Designing a minibinder against an IPExxxVDY family protein

The binder covers a strand of the target, the loops and helical turns around it, and a neighboring patch of hydrophobic and glutamine side chains. The target is an IPExxxVDY family protein from unclassified Bacteroidota, possibly a single domain of it, and the binder has 85 residues. Nothing here has been assayed: all structures and all effects on binding are a model's predictions.

Target sequence: MGVFVLAYMKKVFLDIGFDYDFLLLGIVSQEKAHRLVWFINNQLSYHFAHDGELVMYEEEEPVAAYTKYAFKDEMNHLKFFIVENKDESSYLIPELRQVDFFMMIKGALDFLDVKTLITNMKPIEPIQLITEIDHQKLKSKQNLIF

Starting binder: MRVKIPLEDGGEVEVEVDLPPEDEEELKRAVREIYEKQGENGKKVLEEVEEELMKLYKAFFQGKISIKEFRENIKKLTKKILKSI

Here is the predicted structure of the unmutated complex.
Amino acid sequence: MGVFVLAYMKKVFLDIGFDYDFLLLGIVSQEKAHRLVWFINNQLSYHFAHDGELVMYEEEEPVAAYTKYAFKDEMNHLKFFIVENKDESSYLIPELRQVDFFMMIKGALDFLDVKTLITNMKPIEPIQLITEIDHQKLKSKQNLIF
Amino acid sequence: MRVKIPLEDGGEVEVEVDLPPEDEEELKRAVREIYEKQGENGKKVLEEVEEELMKLYKAFFQGKISIKEFRENIKKLTKKILKSI
């Protein structure tokens, strides 16, 4: 019964078609963003490319910018992002400052084998930890809407 | 392993953490050995280790220890299990 309720809730959020219907992974790595992305592309045969920055504003002034990479999996109707959590002294998600990068996955999540993805990422040399994050519980979750 | 991380304002965030393969393999091997050699007596040691592991995850995500210190303490936990055999 709990499994059906969880699946139902995901379906309802997908039907409203915006906010928080995505998967969030946290990555702990001491590598630079472009190097981490290179390792991920190489090991997973993915095609992340630089996709500008996620800019945060206060009163119409830019106060932080977080490097972003994107990769579209057209066959499975999925869109992947990698976003830095840290910009100088600011954090995209301050309650998780030990996480260096987020991987966000949007789209037809029913086609995503999350356990296999994590299993394939764990041995990537510069990755020291991977965590699946219940992003609905984050206080700063609105920063992940883009 | 699923971990609830207390926030300073009283809330919580929940994460599921996956260790690097080498750290995970070493810990799994030690756990398997204590079950094989001590059975029920090993359960008390493993319960204590699980509590320590949970504390390490919380300390790391709260910024109290570095990733290097975290991984060193995981190795210490693995050795602690093996010593209790």

The binder's second strand pairs with the target's backbone at Ile130, Glu132 and Asp134. Its first helix begins beside target Lys122 and Pro123, while its second and third helices rest on target Val28, Gln98, Gln128 and Leu129. Each step makes one or more replacements in the template, the best binder so far, and is judged against it.

Step 1. Binder Glu14 shares a backbone hydrogen bond with target Asp134, bringing their negative charges close. What does Glu14 to Val do?

Result: The replacement is predicted to impair binding. The backbone bond survives and the like charges are gone, but binder Val17 loses target Leu129 and binder Pro20 loses target Gln128. That loosening may outweigh any relief from repulsion.

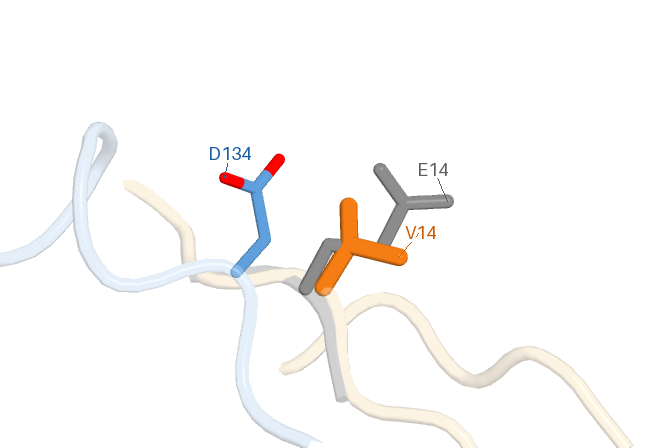
Glu14 to Val beside target Asp134, with the old side chain gray, the new one orange and the target blue. Dashes in these pictures mark polar contacts in a single prediction; some don't hold up in repeat predictions, and the text doesn't count them.

Step 2. Binder Leu19, in the second strand, only grazes target Lys122 and Leu129. How does Leu19 to Val fare?

Result: Predicted affinity is essentially unchanged, so Leu19 stays. Val19 makes a backbone hydrogen bond to target Lys122, and binder Tyr57 and Phe61 gain packing, while binder Val15, Val17 and Asp18 lose some. The changes appear to cancel.

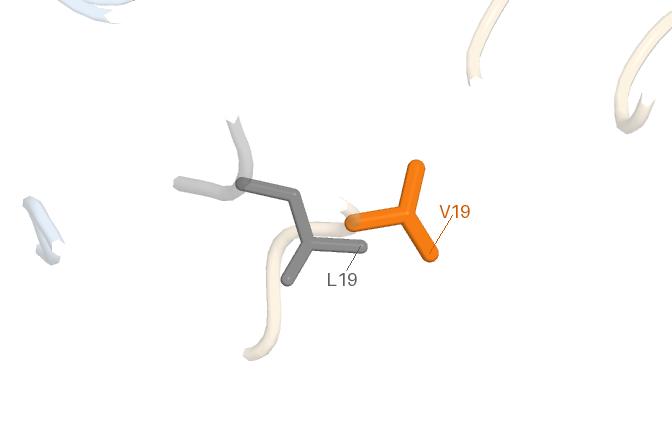
Leu19 to Val, with the old binder overlaid on the new pose.

Step 3. In the same strand, binder Val17 lies against target Leu129. What follows from Val17 to Asn?

Result: The variant is predicted to bind much more weakly. Asn17 has no lasting contact with the target, and binder Pro20 slips off target Gln128. Asparagine is polar and a poorer strand former than valine, which probably unsettles this stretch.

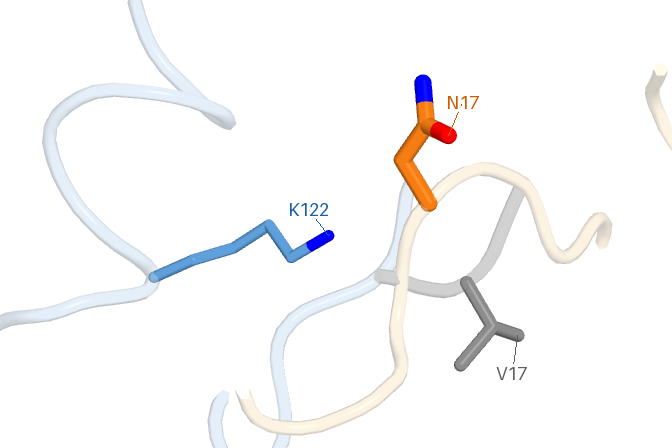
Val17 to Asn near target Lys122, with the old binder overlaid on the new pose.

Step 4. Binder Ile67, in the third helix, nestles against target Val28, Gln128 and Leu129. What is the effect of Ile67 to Tyr?

Result: Predicted affinity decreases. Tyr67 hydrogen-bonds to the backbone of target Gln128 and still touches that residue and Leu129, but gives up Val28. Binder Asp18 also loses its backbone bond to target Ile130, suggesting that the larger ring shifts the binder enough to strain the strand pairing.

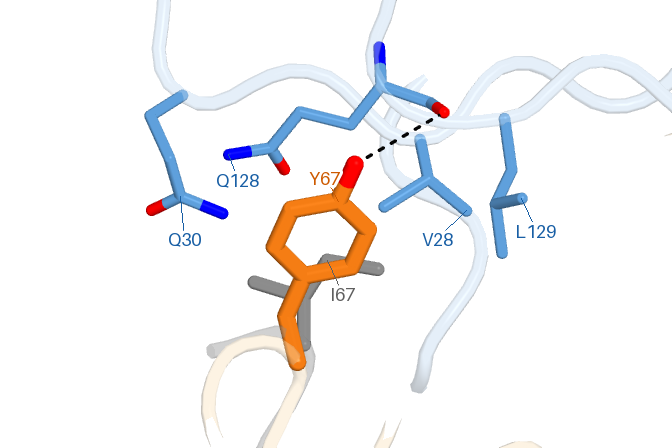
Ile67 to Tyr among target Val28, Gln30, Gln128 and Leu129.

Step 5. Binder Phe60, in the second helix, contacts target Val28, Gln98 and Leu129 and makes a backbone hydrogen bond to Gln98. What happens with Phe60 to Tyr?

Result: This is predicted to diminish binding sharply, and the binder can no longer be placed reliably. New contacts are therefore unknown, but the added hydroxyl may find neither room nor a partner in this largely hydrophobic spot.

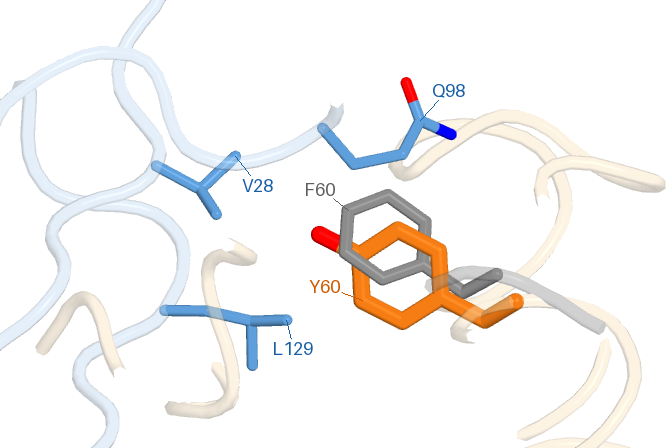
Phe60 to Tyr with target Val28, Gln98 and Leu129, the variant overlaid on the template's pose.

Step 6. Binder Ile67 still sits on target Val28, Gln128 and Leu129. How does Ile67 to Leu compare?

Result: Predicted affinity falls steeply, and the pose becomes uncertain. Leucine has the same size as isoleucine but branches farther from the backbone. Taken with the tyrosine variant, this suggests that the site selects for shape as well as hydrophobicity.

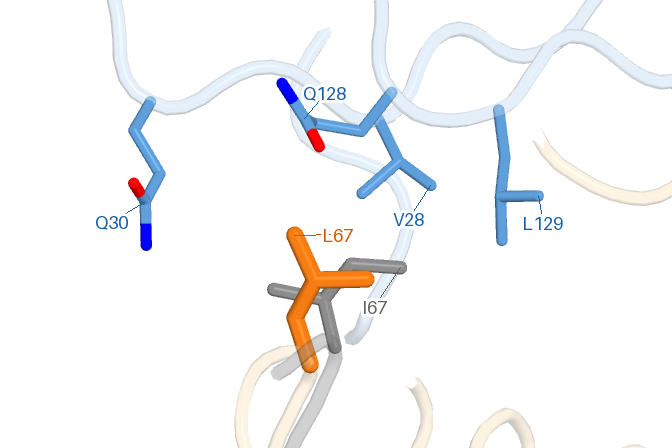
Ile67 to Leu among target Val28, Gln30, Gln128 and Leu129.

Step 7. Binder Pro20, in the loop after the second strand, rests on target Gln128. What does Pro20 to Ala bring?

Result: The replacement is predicted to improve binding, and the variant becomes the template. Ala20 only brushes target Ile127 and Gln128, so added contact is not the explanation. Removing the proline ring may let the backbone settle more comfortably between strand and helix.

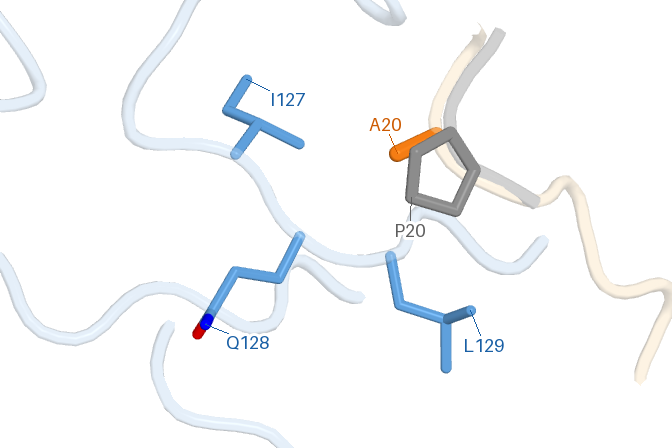
Pro20 to Ala beside target Ile127, Gln128 and Leu129.

Step 8. Binder Glu12, early in the second strand, makes glancing contact with target Lys137. What comes of Glu12 to Lys?

Result: The variant is predicted to bind far more weakly. Lys12 has the same faint contact, which says little about the loss. Repulsion from target Lys137 is one possible contributor.

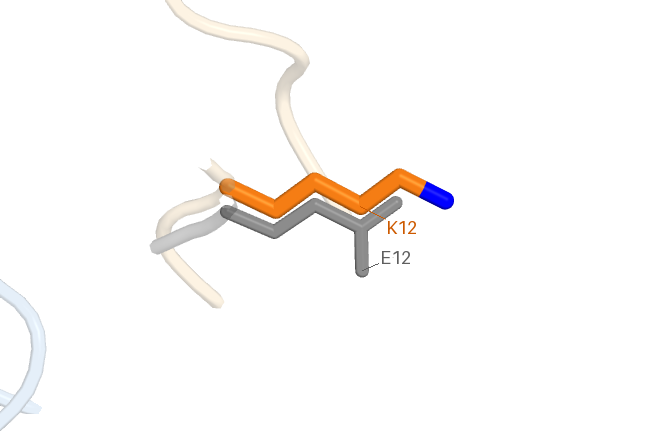
Glu12 to Lys in the binder's second strand.

Step 9. Binder Glu36, in the first helix, has no persistent contact with the target. What does Glu36 to Arg do?

Result: Predicted affinity decreases greatly. Arg36 does not engage the target either, so the contacts leave this unexplained. The charge reversal might affect the binder's own fold or its overall electrostatics.

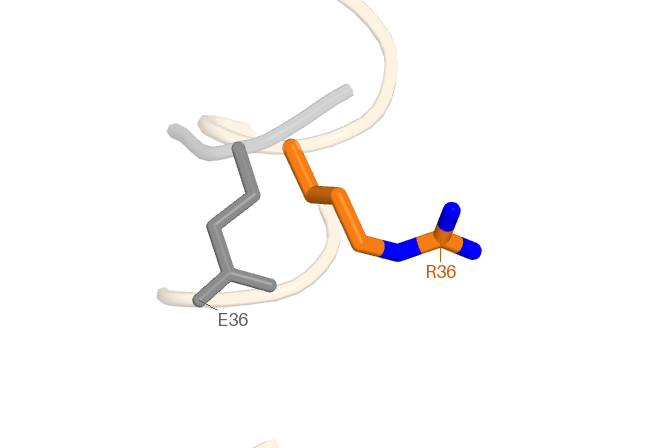
Glu36 to Arg in the binder's first helix.

Step 10. Binder Leu19 lightly touches target Lys122 and Leu129. How does Leu19 to Glu turn out?

Result: It is predicted to impair binding. Glu19 forms no lasting contact, even with the positive target Lys122. Despite some gains elsewhere, binder Val17 loses target Leu129, and binder Asp18 stops packing against target Ile118 and Lys122. Since valine is tolerated, position 19 seems to favor a hydrophobic side chain.

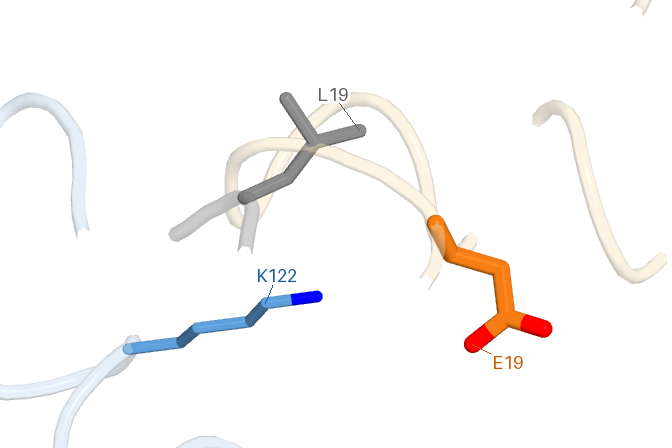
Glu19 replacing Leu19 near target Lys122, with the old binder overlaid on the new pose.

Step 11. Binder Glu12 grazes target Lys137, and binder Val15 lies on target Ile133. Binder Gly63 skims target Gln98, to which binder Ile65 makes a backbone hydrogen bond. What happens with Glu12 to Asp, Val15 to Gln, Gly63 to Leu and Ile65 to Tyr together?

Result: The set is predicted to diminish binding severely, leaving no dependable pose. A polar group in a hydrophobic spot or extra bulk in the loop could be responsible, but the replacements cannot be separated.

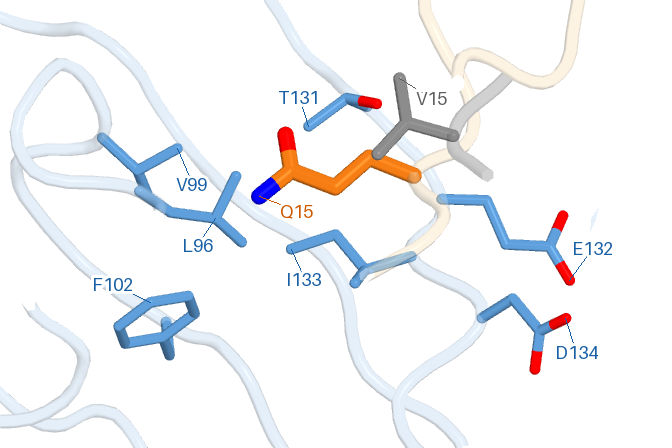
Val15 to Gln near target Leu96, Val99, Thr131 and Ile133, the variant overlaid on the template's pose.

Step 12. Binder Asp18 touches target Ile118 and Lys122 and pairs through its backbone with target Ile130. What is the effect of Asp18 to His?

Result: The variant is predicted to bind much more tightly and becomes the template. His18 keeps those contacts, adds packing against target Ile130 and Glu132, and hydrogen-bonds to Glu132. Its ring probably suits this mixed surface, covering hydrophobic side chains while offering a hydrogen bond donor to an acid that aspartate would tend to repel.

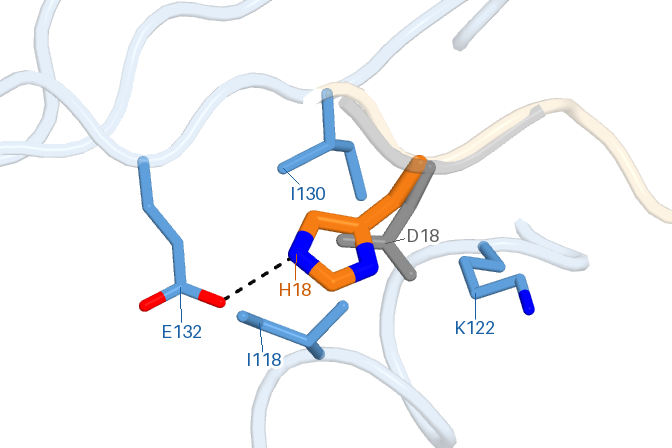
Asp18 to His among target Ile118, Lys122, Ile130 and Glu132.

Step 13. Binder Glu12 grazes target Lys137, and binder Glu16 pairs by backbone with the like-charged target Glu132. Binder His18 spans target Ile118, Lys122, Ile130 and Glu132, while binder Ile67 meets target Val28, Gln128 and Leu129. What follows from Glu12 to Ile, Glu16 to Gln, His18 to Arg and Ile67 to Ala?

Result: Predicted affinity drops sharply, and the binder's placement is uncertain. Giving up both the histidine ring and the isoleucine's packing is a plausible cause, though no single replacement can be blamed.

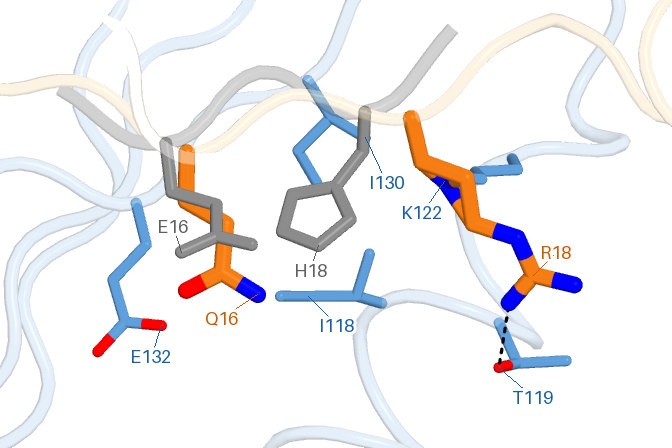
His18 to Arg and Glu16 to Gln, with target Ile118, Lys122, Ile130 and Glu132.

Step 14. Binder Gln38, in the first helix, makes no regular contact with the target. How does Gln38 to Lys fare?

Result: Predicted binding stays about level, and the template is kept. Lys38 is also clear of the target, and this position apparently accepts either long polar side chain.

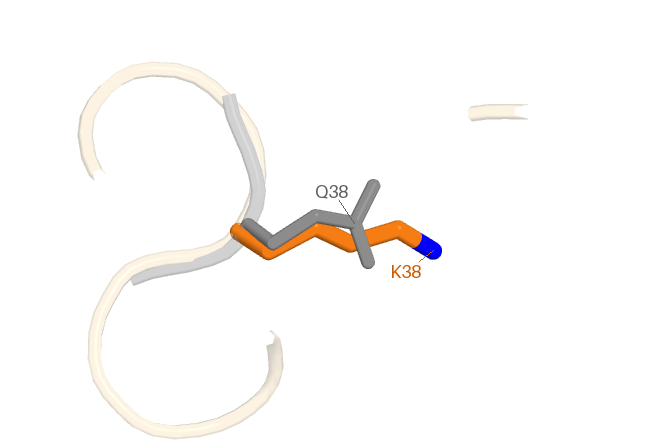
Gln38 to Lys in the binder's first helix.

Step 15. Binder Pro21 opens the first helix against target Lys122 and Pro123. What does Pro21 to Lys do?

Result: Predicted affinity hardly moves, so Pro21 remains. Lys21 keeps both contacts and adds a backbone hydrogen bond with target Lys122, plausibly using the amide hydrogen that proline lacks. Other packing gains appear, but binder His18 no longer packs against target Glu132, which may offset them.

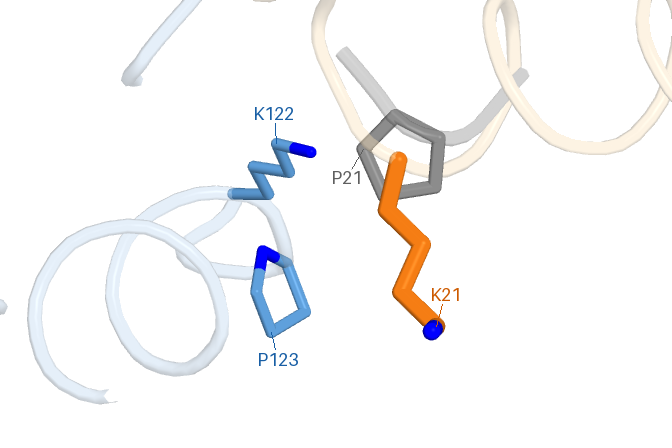
Pro21 to Lys beside target Lys122 and Pro123.

Step 16. Binder Ile65, in the loop before the third helix, makes a backbone hydrogen bond to target Gln98. What comes of Ile65 to Glu?

Result: No clear change in binding is predicted, and the template stands. Glu65 keeps the bond, which does not use its side chain and so probably survives the different chemistry. Binder Phe60 regains contact with target Leu129 as binder Ile67 loses it.

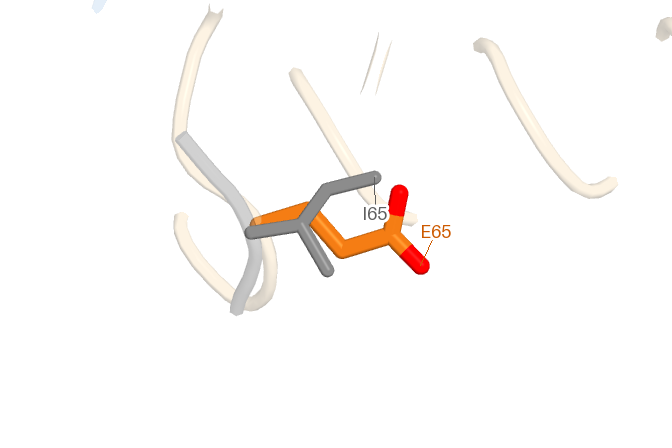
Ile65 to Glu in the binder's loop.

Step 17. Binder Val15 touches target Ile133, binder Glu16 pairs with target Glu132, and binder Phe61 rests on target Thr131. Binder Ile67 contacts target Val28, Gln128 and Leu129. How do Val15 to Leu, Glu16 to Arg, Phe61 to Leu and Ile67 to Ala act together?

Result: They are predicted to impair binding heavily, and no trustworthy pose emerges. Shrinking the side chains at 61 and 67 may undermine the helical contact, but the individual effects are unknown.

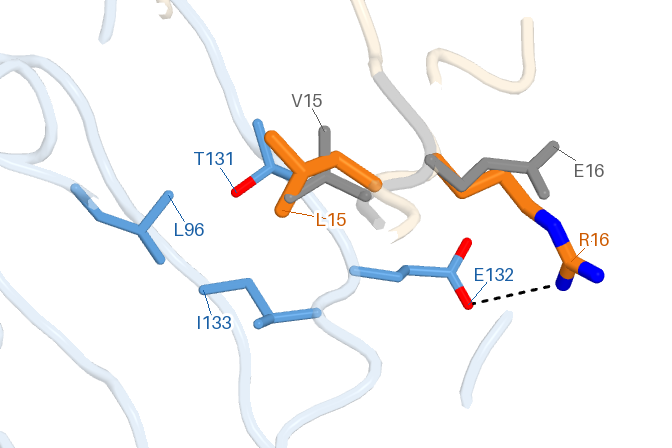
Val15 to Leu and Glu16 to Arg, with target Leu96, Thr131, Glu132 and Ile133.

Step 18. Binder Glu14 pairs with target Asp134 and now forms a salt bridge with target Lys137. Binder Phe61 touches target Thr131, binder Gly63 skims target Gln98, and binder Ile67 contacts target Val28, Gln128 and Leu129. What happens with Glu14 to Pro, Phe61 to Ile, Gly63 to Ala and Ile67 to Lys?

Result: The variant is predicted to bind far more weakly, with its pose in doubt. Proline tends to disrupt strand pairing, and lysine brings charge to a hydrophobic patch. Either could matter, as could the other replacements.

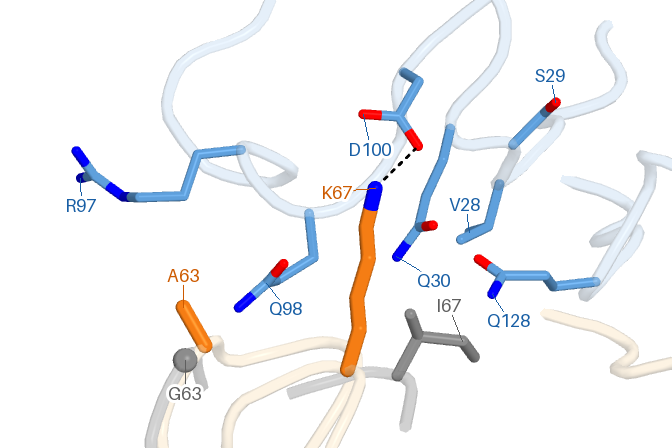
Ile67 to Lys and Gly63 to Ala near target Val28, Gln30, Gln98 and Gln128.

Step 19. Binder Val15 lies on target Ile133, and binder Pro21 on target Lys122 and Pro123. Binder Val31 and Met54, in the first and second helices, have no sustained target contact. What follows from Val15 to Met, Pro21 to Lys, Val31 to Ala and Met54 to Glu?

Result: The combination is predicted to boost binding and becomes the template. Met15 trades target Ile133 for Leu96 and Thr131, and Lys21 again bonds to the backbone of target Lys122. Ala31 and Glu54 stay off the target. Binder Glu16 gains a backbone hydrogen bond to target Thr131, while binder Val17 loses target Leu129. Methionine's flexible reach may help, but no variant isolates it. Lys21 alone makes little difference, so the gain probably needs at least one of the other replacements.

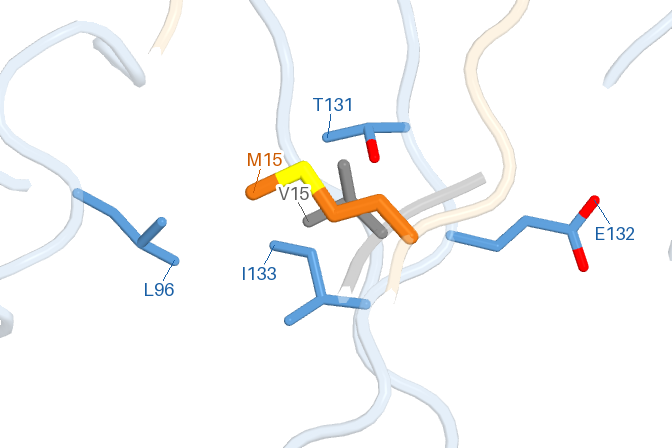
Val15 to Met among target Leu96, Thr131, Glu132 and Ile133.

This template is the best design overall, carrying Met15, His18, Ala20, Lys21, Ala31 and Glu54. It is predicted to bind much more tightly than the starting binder, and its interface is modelled with confidence.

Final binder: MRVKIPLEDGGEVEMEVHLAKEDEEELKRAAREIYEKQGENGKKVLEEVEEELEKLYKAFFQGKISIKEFRENIKKLTKKILKSI

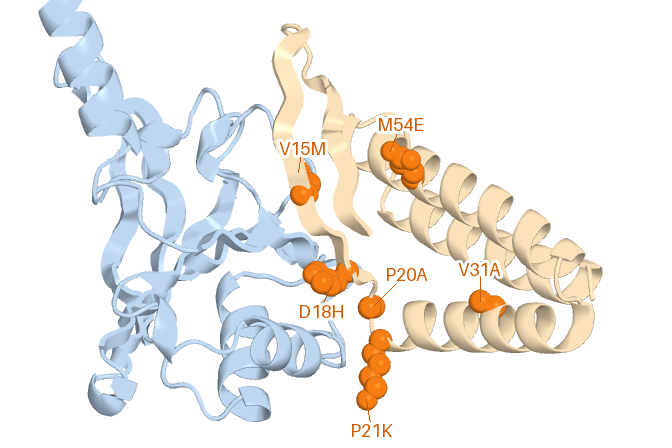
The final complex, with the target pale blue, the binder pale orange and the side chains that differ from the start shown as orange spheres.

For this target, the predictions favor a binder strand whose positions 14, 16 and 18 pair with the backbone of target Asp134, Glu132 and Ile130. Histidine at 18, covering target Ile118 and Ile130 and bonding to Glu132, gives the largest predicted gain. Binder positions 17 and 19 favor hydrophobic side chains, 14 favors glutamate over valine, and 20 favors alanine over proline. Methionine at 15 and lysine at 21 are supported as part of a combination.

On the helical side, the predictions favor keeping binder Phe60 and Ile67 against target Val28 and Leu129, where even close relatives lower predicted affinity. Binder Phe61 and Phe70 extend that hydrophobic contact, while position 65 works through its backbone and accepts isoleucine or glutamate. The changes to avoid are tyrosine at 60, leucine or tyrosine at 67, asparagine at 17, glutamate at 19, and the charge reversals at Glu12 and Glu36, which are predicted to be costly despite little or no contact with the target.